Researcher: How can a nanobody grip a site where exposed hydrophobic helix side chains sit among polar groups and loop backbone? The target is a CoA-binding domain-containing protein from Bacteroidota.

Target sequence: MKRTLIIGASVNPSRYANIAANKLVAFGHQILLLGLKKGTLLGETIQTEKVNWENVDTVTLYINPTRQPEYYDYIISLNPKRVIFNPGTENAEFQSILLSKNIIPVEACTLVMLVTGQY

Starting nanobody: QVQLQQSGGGLVQAGGSLRLSCAASGRLSPDDFMGWFRQAPGKEREFVGGILNRFGSTTYADSVRGRFTISRDDAKATVYLQMNSLKPEDTAVYYCATLDLRSLIVPPRQYDIWGQGTQVTVSS

Structure prediction before any mutation:
Amino acid sequence: MKRTLIIGASVNPSRYANIAANKLVAFGHQILLLGLKKGTLLGETIQTEKVNWENVDTVTLYINPTRQPEYYDYIISLNPKRVIFNPGTENAEFQSILLSKNIIPVEACTLVMLVTGQY
Amino acid sequence: QVQLQQSGGGLVQAGGSLRLSCAASGRLSPDDFMGWFRQAPGKEREFVGGILNRFGSTTYADSVRGRFTISRDDAKATVYLQMNSLKPEDTAVYYCATLDLRSLIVPPRQYDIWGQGTQVTVSS
Repeated sequence: MKRTLIIGASVNPSRYANIAANKLVAFGHQILLLGLKKGTLLGETIQTEKVNWENVDTVTLYINPTRQPEYYDYIISLNPKRVIFNPGTENAEFQSILLSKNIIPVEACTLVMLVTGQY
Repeated sequence: QVQLQQSGGGLVQAGGSLRLSCAASGRLSPDDFMGWFRQAPGKEREFVGGILNRFGSTTYADSVRGRFTISRDDAKATVYLQMNSLKPEDTAVYYCATLDLRSLIVPPRQYDIWGQGTQVTVSS
């Protein structure tokens, strides 16, 4: 079980972030949700403010690189083991910062990692 | 309904190469993931590598990284597994499979459609 924060969470079922929340729960992972609009997904509240959660194992990004800088300090403060950069979210600057903080950057699709047993 | 037809395989000496093919008989969506799996006698089926259709990005299991390469021919709806520097431990039945990444109904850890399997035997 890997406690996973989804940044870019959405109640819109056509969004990959929504599908990822569903699959993470189906694969037995706990989810935490941060997005632009408050809502409820899988019994969890989508927060619109940066909550200081404890024991976050994984952060998975569904926000484009131009929106990422406002999250750098927040994500680092959570001290996750890894940060997953889903396709279209790759950010060399942030990946370098994460490496300097001993946080593993992973360029991968969260859905693929789940269905292939690589999560 | 998509069907997957596999070809290639056979017997090869250690250090040799083989190329496996997996041809889809129908349309694949951008959200399809095409994966390769293998199952050796007495072992569970394991992931080998795959390609995400939307982005063309490939991923590989650690045991084959640097030795196996996945490519595709979109015009023929075919995905290839190029296996180089083969070892006796690569001996297995190889399967290709496809999965719609957007499906919420698919049971966890299961692929939607599987090819028939292709034996690869690597002699020492």

Modeller: It must cover the nonpolar surface without stranding polar groups. All structures and outcomes here are predictions, not measurements. Numbering is sequential along each chain, not an antibody scheme. Each step is compared with the reference, the best design so far.

Researcher: The first step makes L52G and F55Y in the binder's CDR2, where L52 rests against target C109 and F55 against target P87. What happens?

Modeller: The pair is predicted to be harmless, without benefit, so the reference stays. G52 has no lasting contact, while Y55 still covers P87. The leucine's contact may be dispensable.

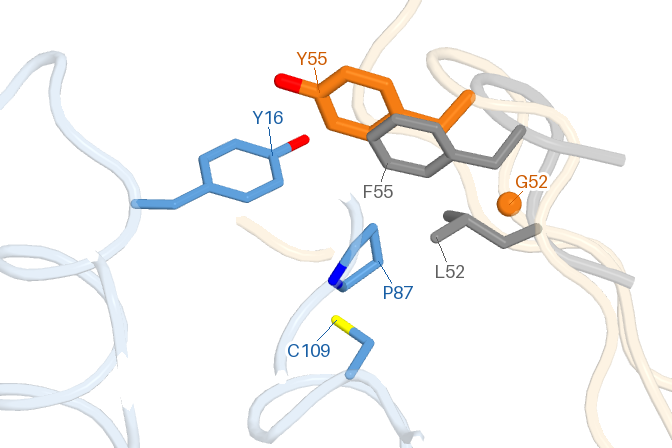
F55Y and L52G near target Y16, P87 and C109, with old side chains gray, new ones orange and target residues blue. These views use one predicted model apiece and draw its polar contacts as dashes; some don't hold up in repeat predictions, and the text doesn't count them.

Researcher: And T59I in CDR2, where threonine grazes target V112 and Q118?

Modeller: Predicted affinity falls, and the change is dropped. I59 does settle against V112, but perhaps this spot beside a glutamine prefers something small and polar.

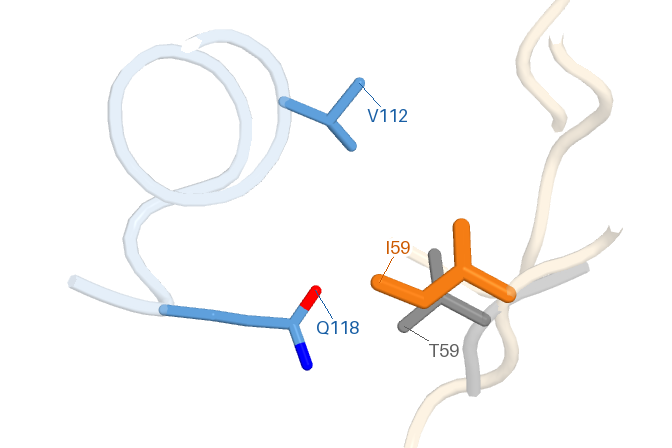
T59I with target V112 and Q118.

Researcher: In CDR3, L104 lies against target N22, and Y111 brushes target V115 and T116. What about L104N with Y111F?

Modeller: The calculation favors the pair, which enters the reference. F111 packs against V115, and N104 only skims target K23. Binder I105 gains a backbone hydrogen bond to K23, while binder R54 loses its bond to target Y16. A ring without the hydroxyl may suit valine better, but neither change can be credited alone.

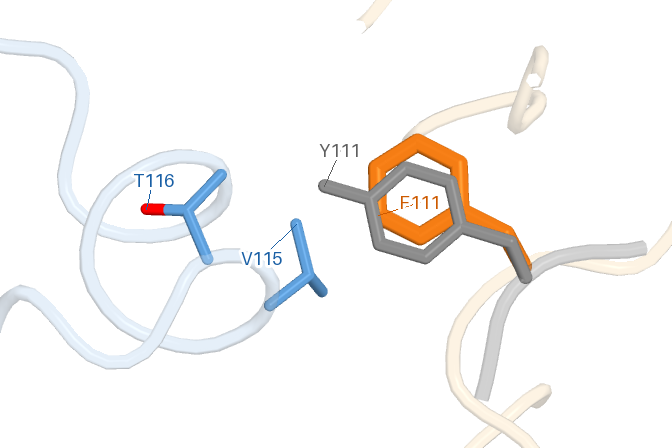
Y111F with target V115 and T116.

Researcher: What about D32S in CDR1, where aspartate has no stable target contact?

Modeller: It is predicted to be helpful and is kept. S32 makes no lasting contact either, but its neighbor D31 now packs against target Y16. Removing the charge may let the loop settle differently.

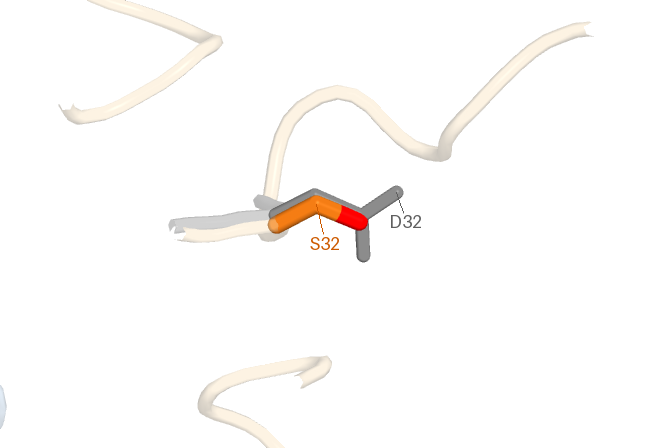
D32S, with no target residue close enough to draw.

Researcher: S57 in CDR2 also lacks a steady partner. How does S57Y fare?

Modeller: Predicted affinity rises, and Y57 joins the reference. It lies across target P87, A108, C109 and V112 and hydrogen-bonds to the C109 backbone. That apparently outweighs losing binder L101's contact with V112 and binder I105's bond to target K23. Tyrosine offers both a broad face for nonpolar surface and a hydroxyl for exposed backbone.

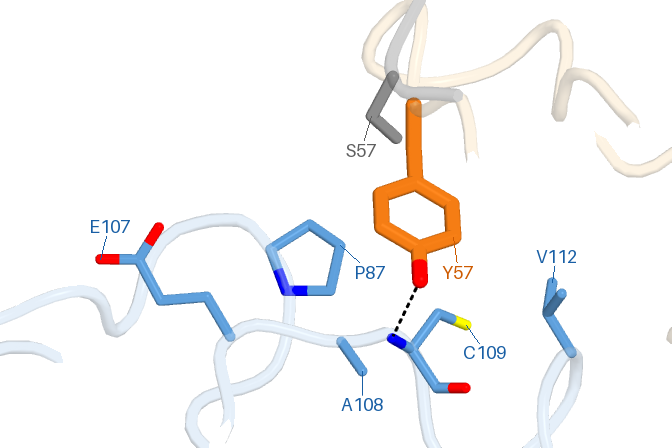
S57Y with target P87, E107, A108, C109 and V112.

Researcher: Next come L52V and L101Q. L52 now grazes target Y16, C109 and V112. L101, in CDR3, packs against target L111 and bonds to target K23 through its backbone.

Modeller: The pair is strongly disfavored by the calculation and is discarded. V52 only brushes V112, and Q101 keeps L111 but loses the K23 bond, which binder I105 picks up. Binder D31 stops packing on Y16, and binder Y57 leaves target P87. A polar amide against leucine is a plausible cost, though valine may share the blame.

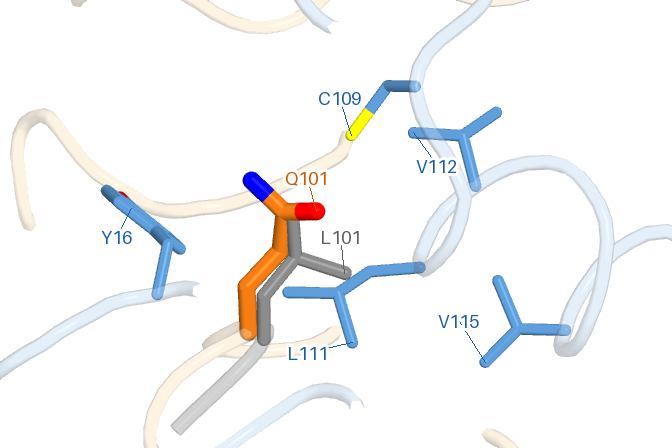
L101Q with target Y16, C109, L111, V112 and V115.

Researcher: And L52M alone, replacing that same lightly touching leucine?

Modeller: It is computed to be neutral and is not adopted. M52 presses against target Y16, C109 and V112, and binder R54 regains Y16. However, binder Y57 loses target P87 and its bond to C109, so gains and losses may cancel.

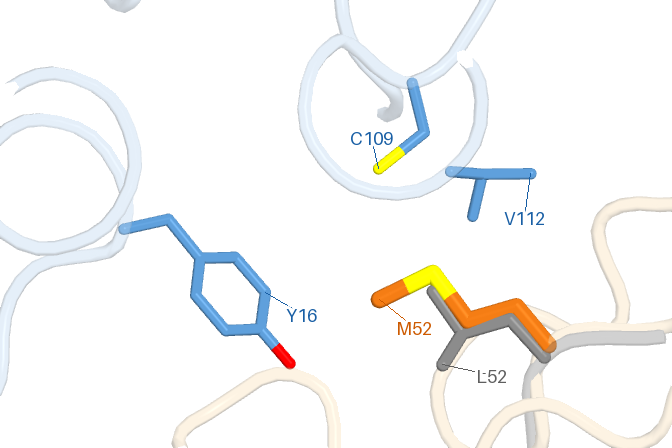
L52M with target Y16, C109 and V112.

Researcher: S103 in CDR3 bonds to target K23 through its backbone. What does S103L do?

Modeller: Predicted affinity holds level, as does the reference. L103 makes the same bond, which presumably depends little on the side chain.

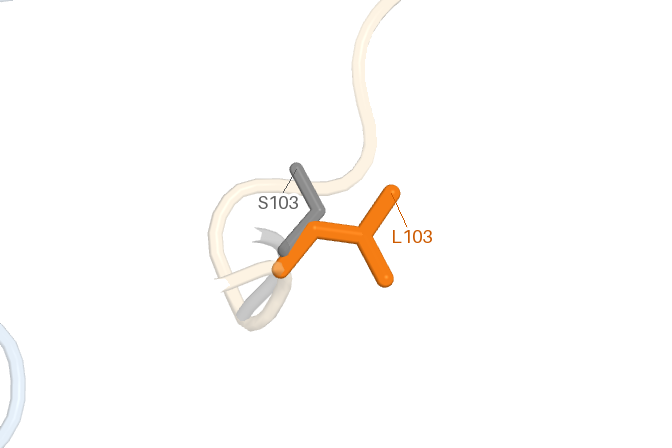
S103L, with no target residue close enough to draw.

Researcher: What of L99A with V106P in CDR3? L99 sits against target V115, and V106 skims target A26.

Modeller: Together they are predicted to be harmless, but are not kept. Neither new residue holds a contact. Binder Q110 reaches target K23 and F27, and binder R54 meets target Y16, possibly compensating.

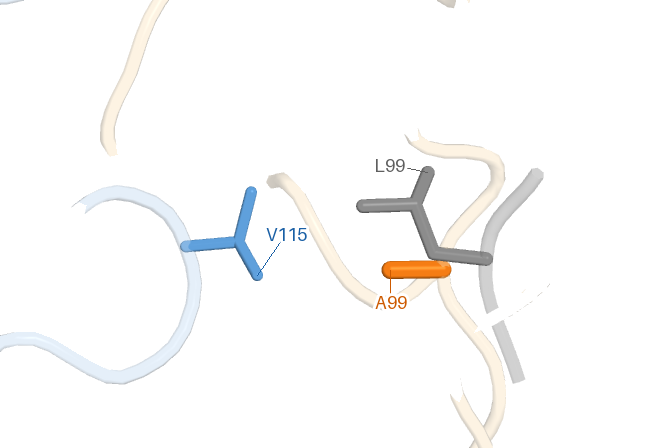
L99A with target V115.

Researcher: And M34V in CDR1, where methionine has no regular target contact?

Modeller: The calculation is indifferent, leaving the reference in place. V34 stays off the target too. Binder R102 gains target Y16 while binder Y57 loses target P87, perhaps an even trade.

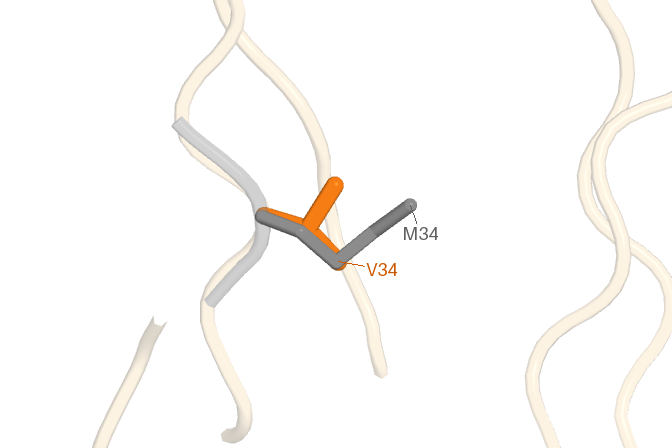
M34V, with no target residue close enough to draw.

Researcher: Consider T59L with I105L. T59 grazes target V112 and Q118, and I105 in CDR3 grazes target K23.

Modeller: This design is inferior by the score and is set aside. L59 packs against both neighbors, while L105 loses touch. New contacts elsewhere, including a bond from binder Q110 to the target V115 backbone, do not rescue it. As with isoleucine, bulk at 59 may be unwelcome, although I105L could contribute.

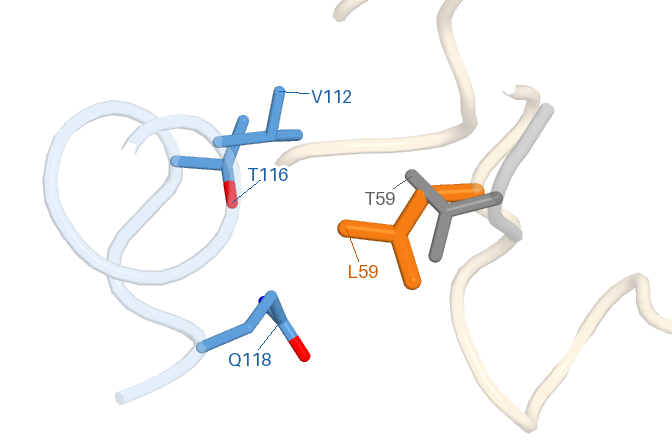
T59L with target V112, T116 and Q118.

Researcher: What about Y57K, replacing the tyrosine that spans target P87, A108, C109 and V112 and bonds to the C109 backbone?

Modeller: That is predicted to be harmful, so tyrosine stays. K57 merely brushes target E90, and binder D31 stops packing on target Y16. A loose approach to an acid seems a poor substitute for the ring and its hydrogen bond.

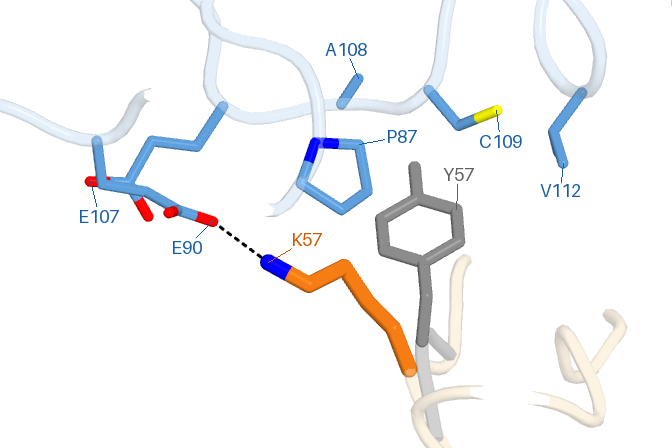
Y57K with target P87, E90, E107, A108, C109 and V112.

Researcher: P30 in CDR1 has no lasting target contact. How does P30D do?

Modeller: Predicted affinity is essentially unchanged, and the reference stands. D30 finds no partner either, probably remaining outside the interface.

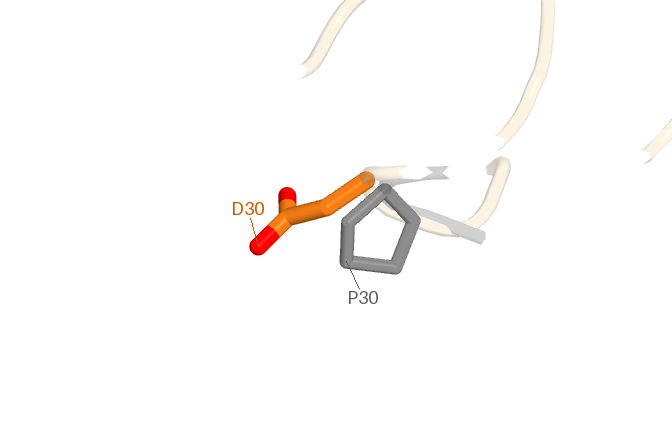
P30D, with no target residue close enough to draw.

Researcher: And T58I, at a CDR2 threonine without a steady target contact?

Modeller: It is about level by the score and is not carried forward. I58 also stays clear, and binder R54 comes against target Y16 without evident benefit.

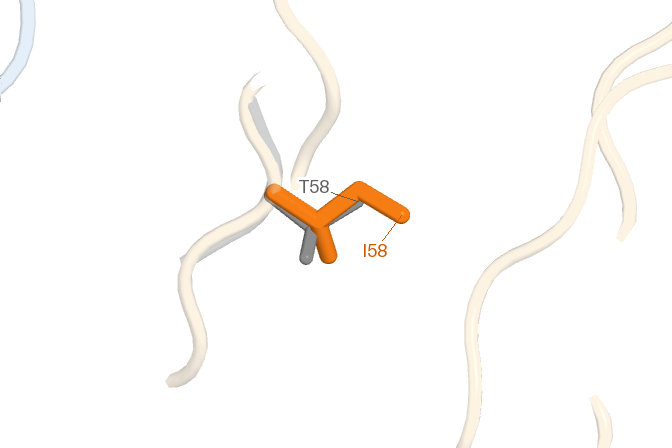
T58I, with no target residue close enough to draw.

Researcher: F33 in CDR1 rests against target V112 and T116. What does F33W bring?

Modeller: It is computed to be unfavorable, so phenylalanine remains. W33 keeps the same partners, and binder L52 closes on V112. The contacts do not explain the decline, though the larger ring may fit less comfortably.

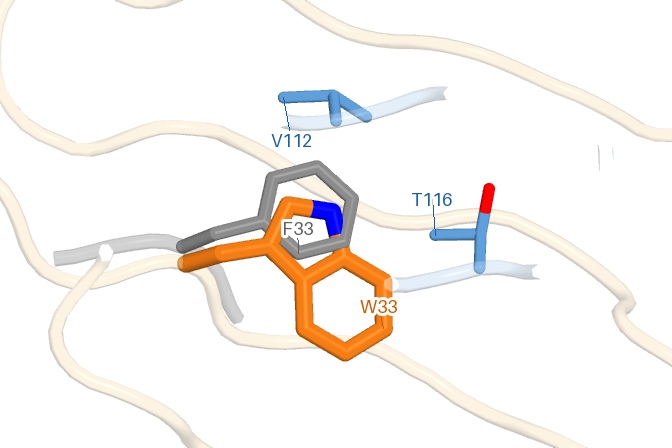
F33W with target V112 and T116.

Researcher: What about T59E with R102W? T59 skims target V112 and Q118. R102, in CDR3, lies against target S14 and I19 and bonds to the S14 backbone.

Modeller: Predicted affinity falls sharply, and both are dropped. E59 meets V112, while W102 covers target Y16 and I19 but abandons S14. Binder R54 gains a bond to Y16, but binder D31 and Y57 lose their packing on Y16 and target P87, respectively. Either the lost S14 bond or a charge beside valine could be responsible.

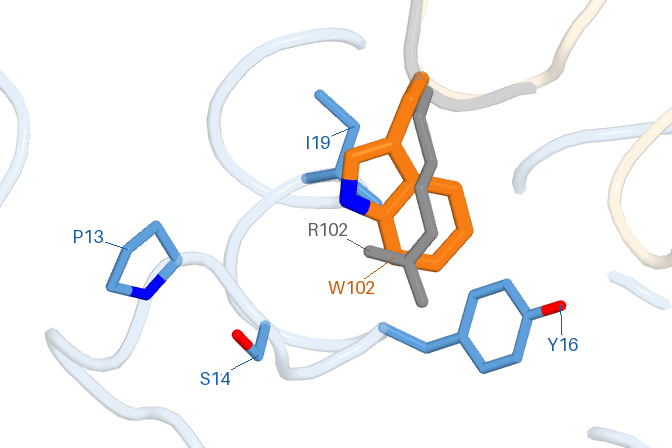
R102W with target P13, S14, Y16 and I19.

Researcher: And F33E with Y57F? F33 covers target V112 and T116, while Y57 spans target P87, A108, C109 and V112 and bonds to the C109 backbone.

Modeller: The calculation strongly disfavors them, so the reference stays. E33 retains only V112, and F57 only A108, with no hydrogen bond, although binder V106 gains target F27. Charge on a nonpolar patch and the missing hydroxyl are both plausible causes, which this step cannot separate.

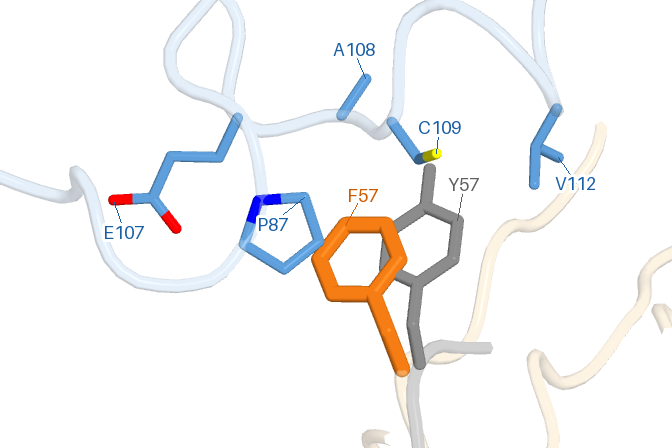
Y57F with target P87, E107, A108, C109 and V112.

Researcher: Which design is best overall?

Modeller: The one carrying D32S, S57Y, L104N and Y111F. It is far superior to the start by the score, with a confidently predicted interface.

Final nanobody: QVQLQQSGGGLVQAGGSLRLSCAASGRLSPDSFMGWFRQAPGKEREFVGGILNRFGYTTYADSVRGRFTISRDDAKATVYLQMNSLKPEDTAVYYCATLDLRSNIVPPRQFDIWGQGTQVTVSS

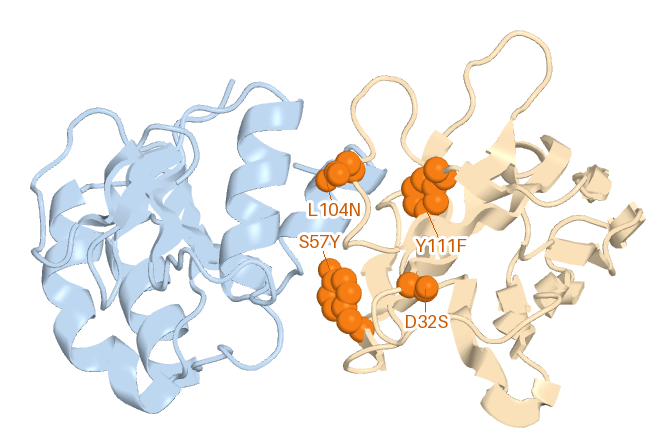
The final complex, with the target pale blue, the binder pale orange and side chains that differ from the start as orange spheres.

Researcher: So what does this target want from a binder?

Modeller: The predictions favor tyrosine at binder position 57, covering the target's P87 and C109 region and bonding to its backbone. They favor nonpolar cover for the target's L111 to T116 stretch, supplied by binder F33, framework F47, L99, L101 and F111, though L99 appears replaceable. Binder F55 and P107 cover target P87 and F27, respectively.

For polar contacts, the favored design pairs binder R102 with the target S14 backbone, binder D31 with target Y16, and the CDR3 backbone with target K23. Serine is preferred to aspartate at binder position 32.

In the binder, the predictions argue against lysine at 57, tryptophan at 33 and larger replacements for T59. Evidence against E33, F57, Q101 and W102 is less certain because each comes with another change. Extra contacts alone do not reliably raise predicted affinity.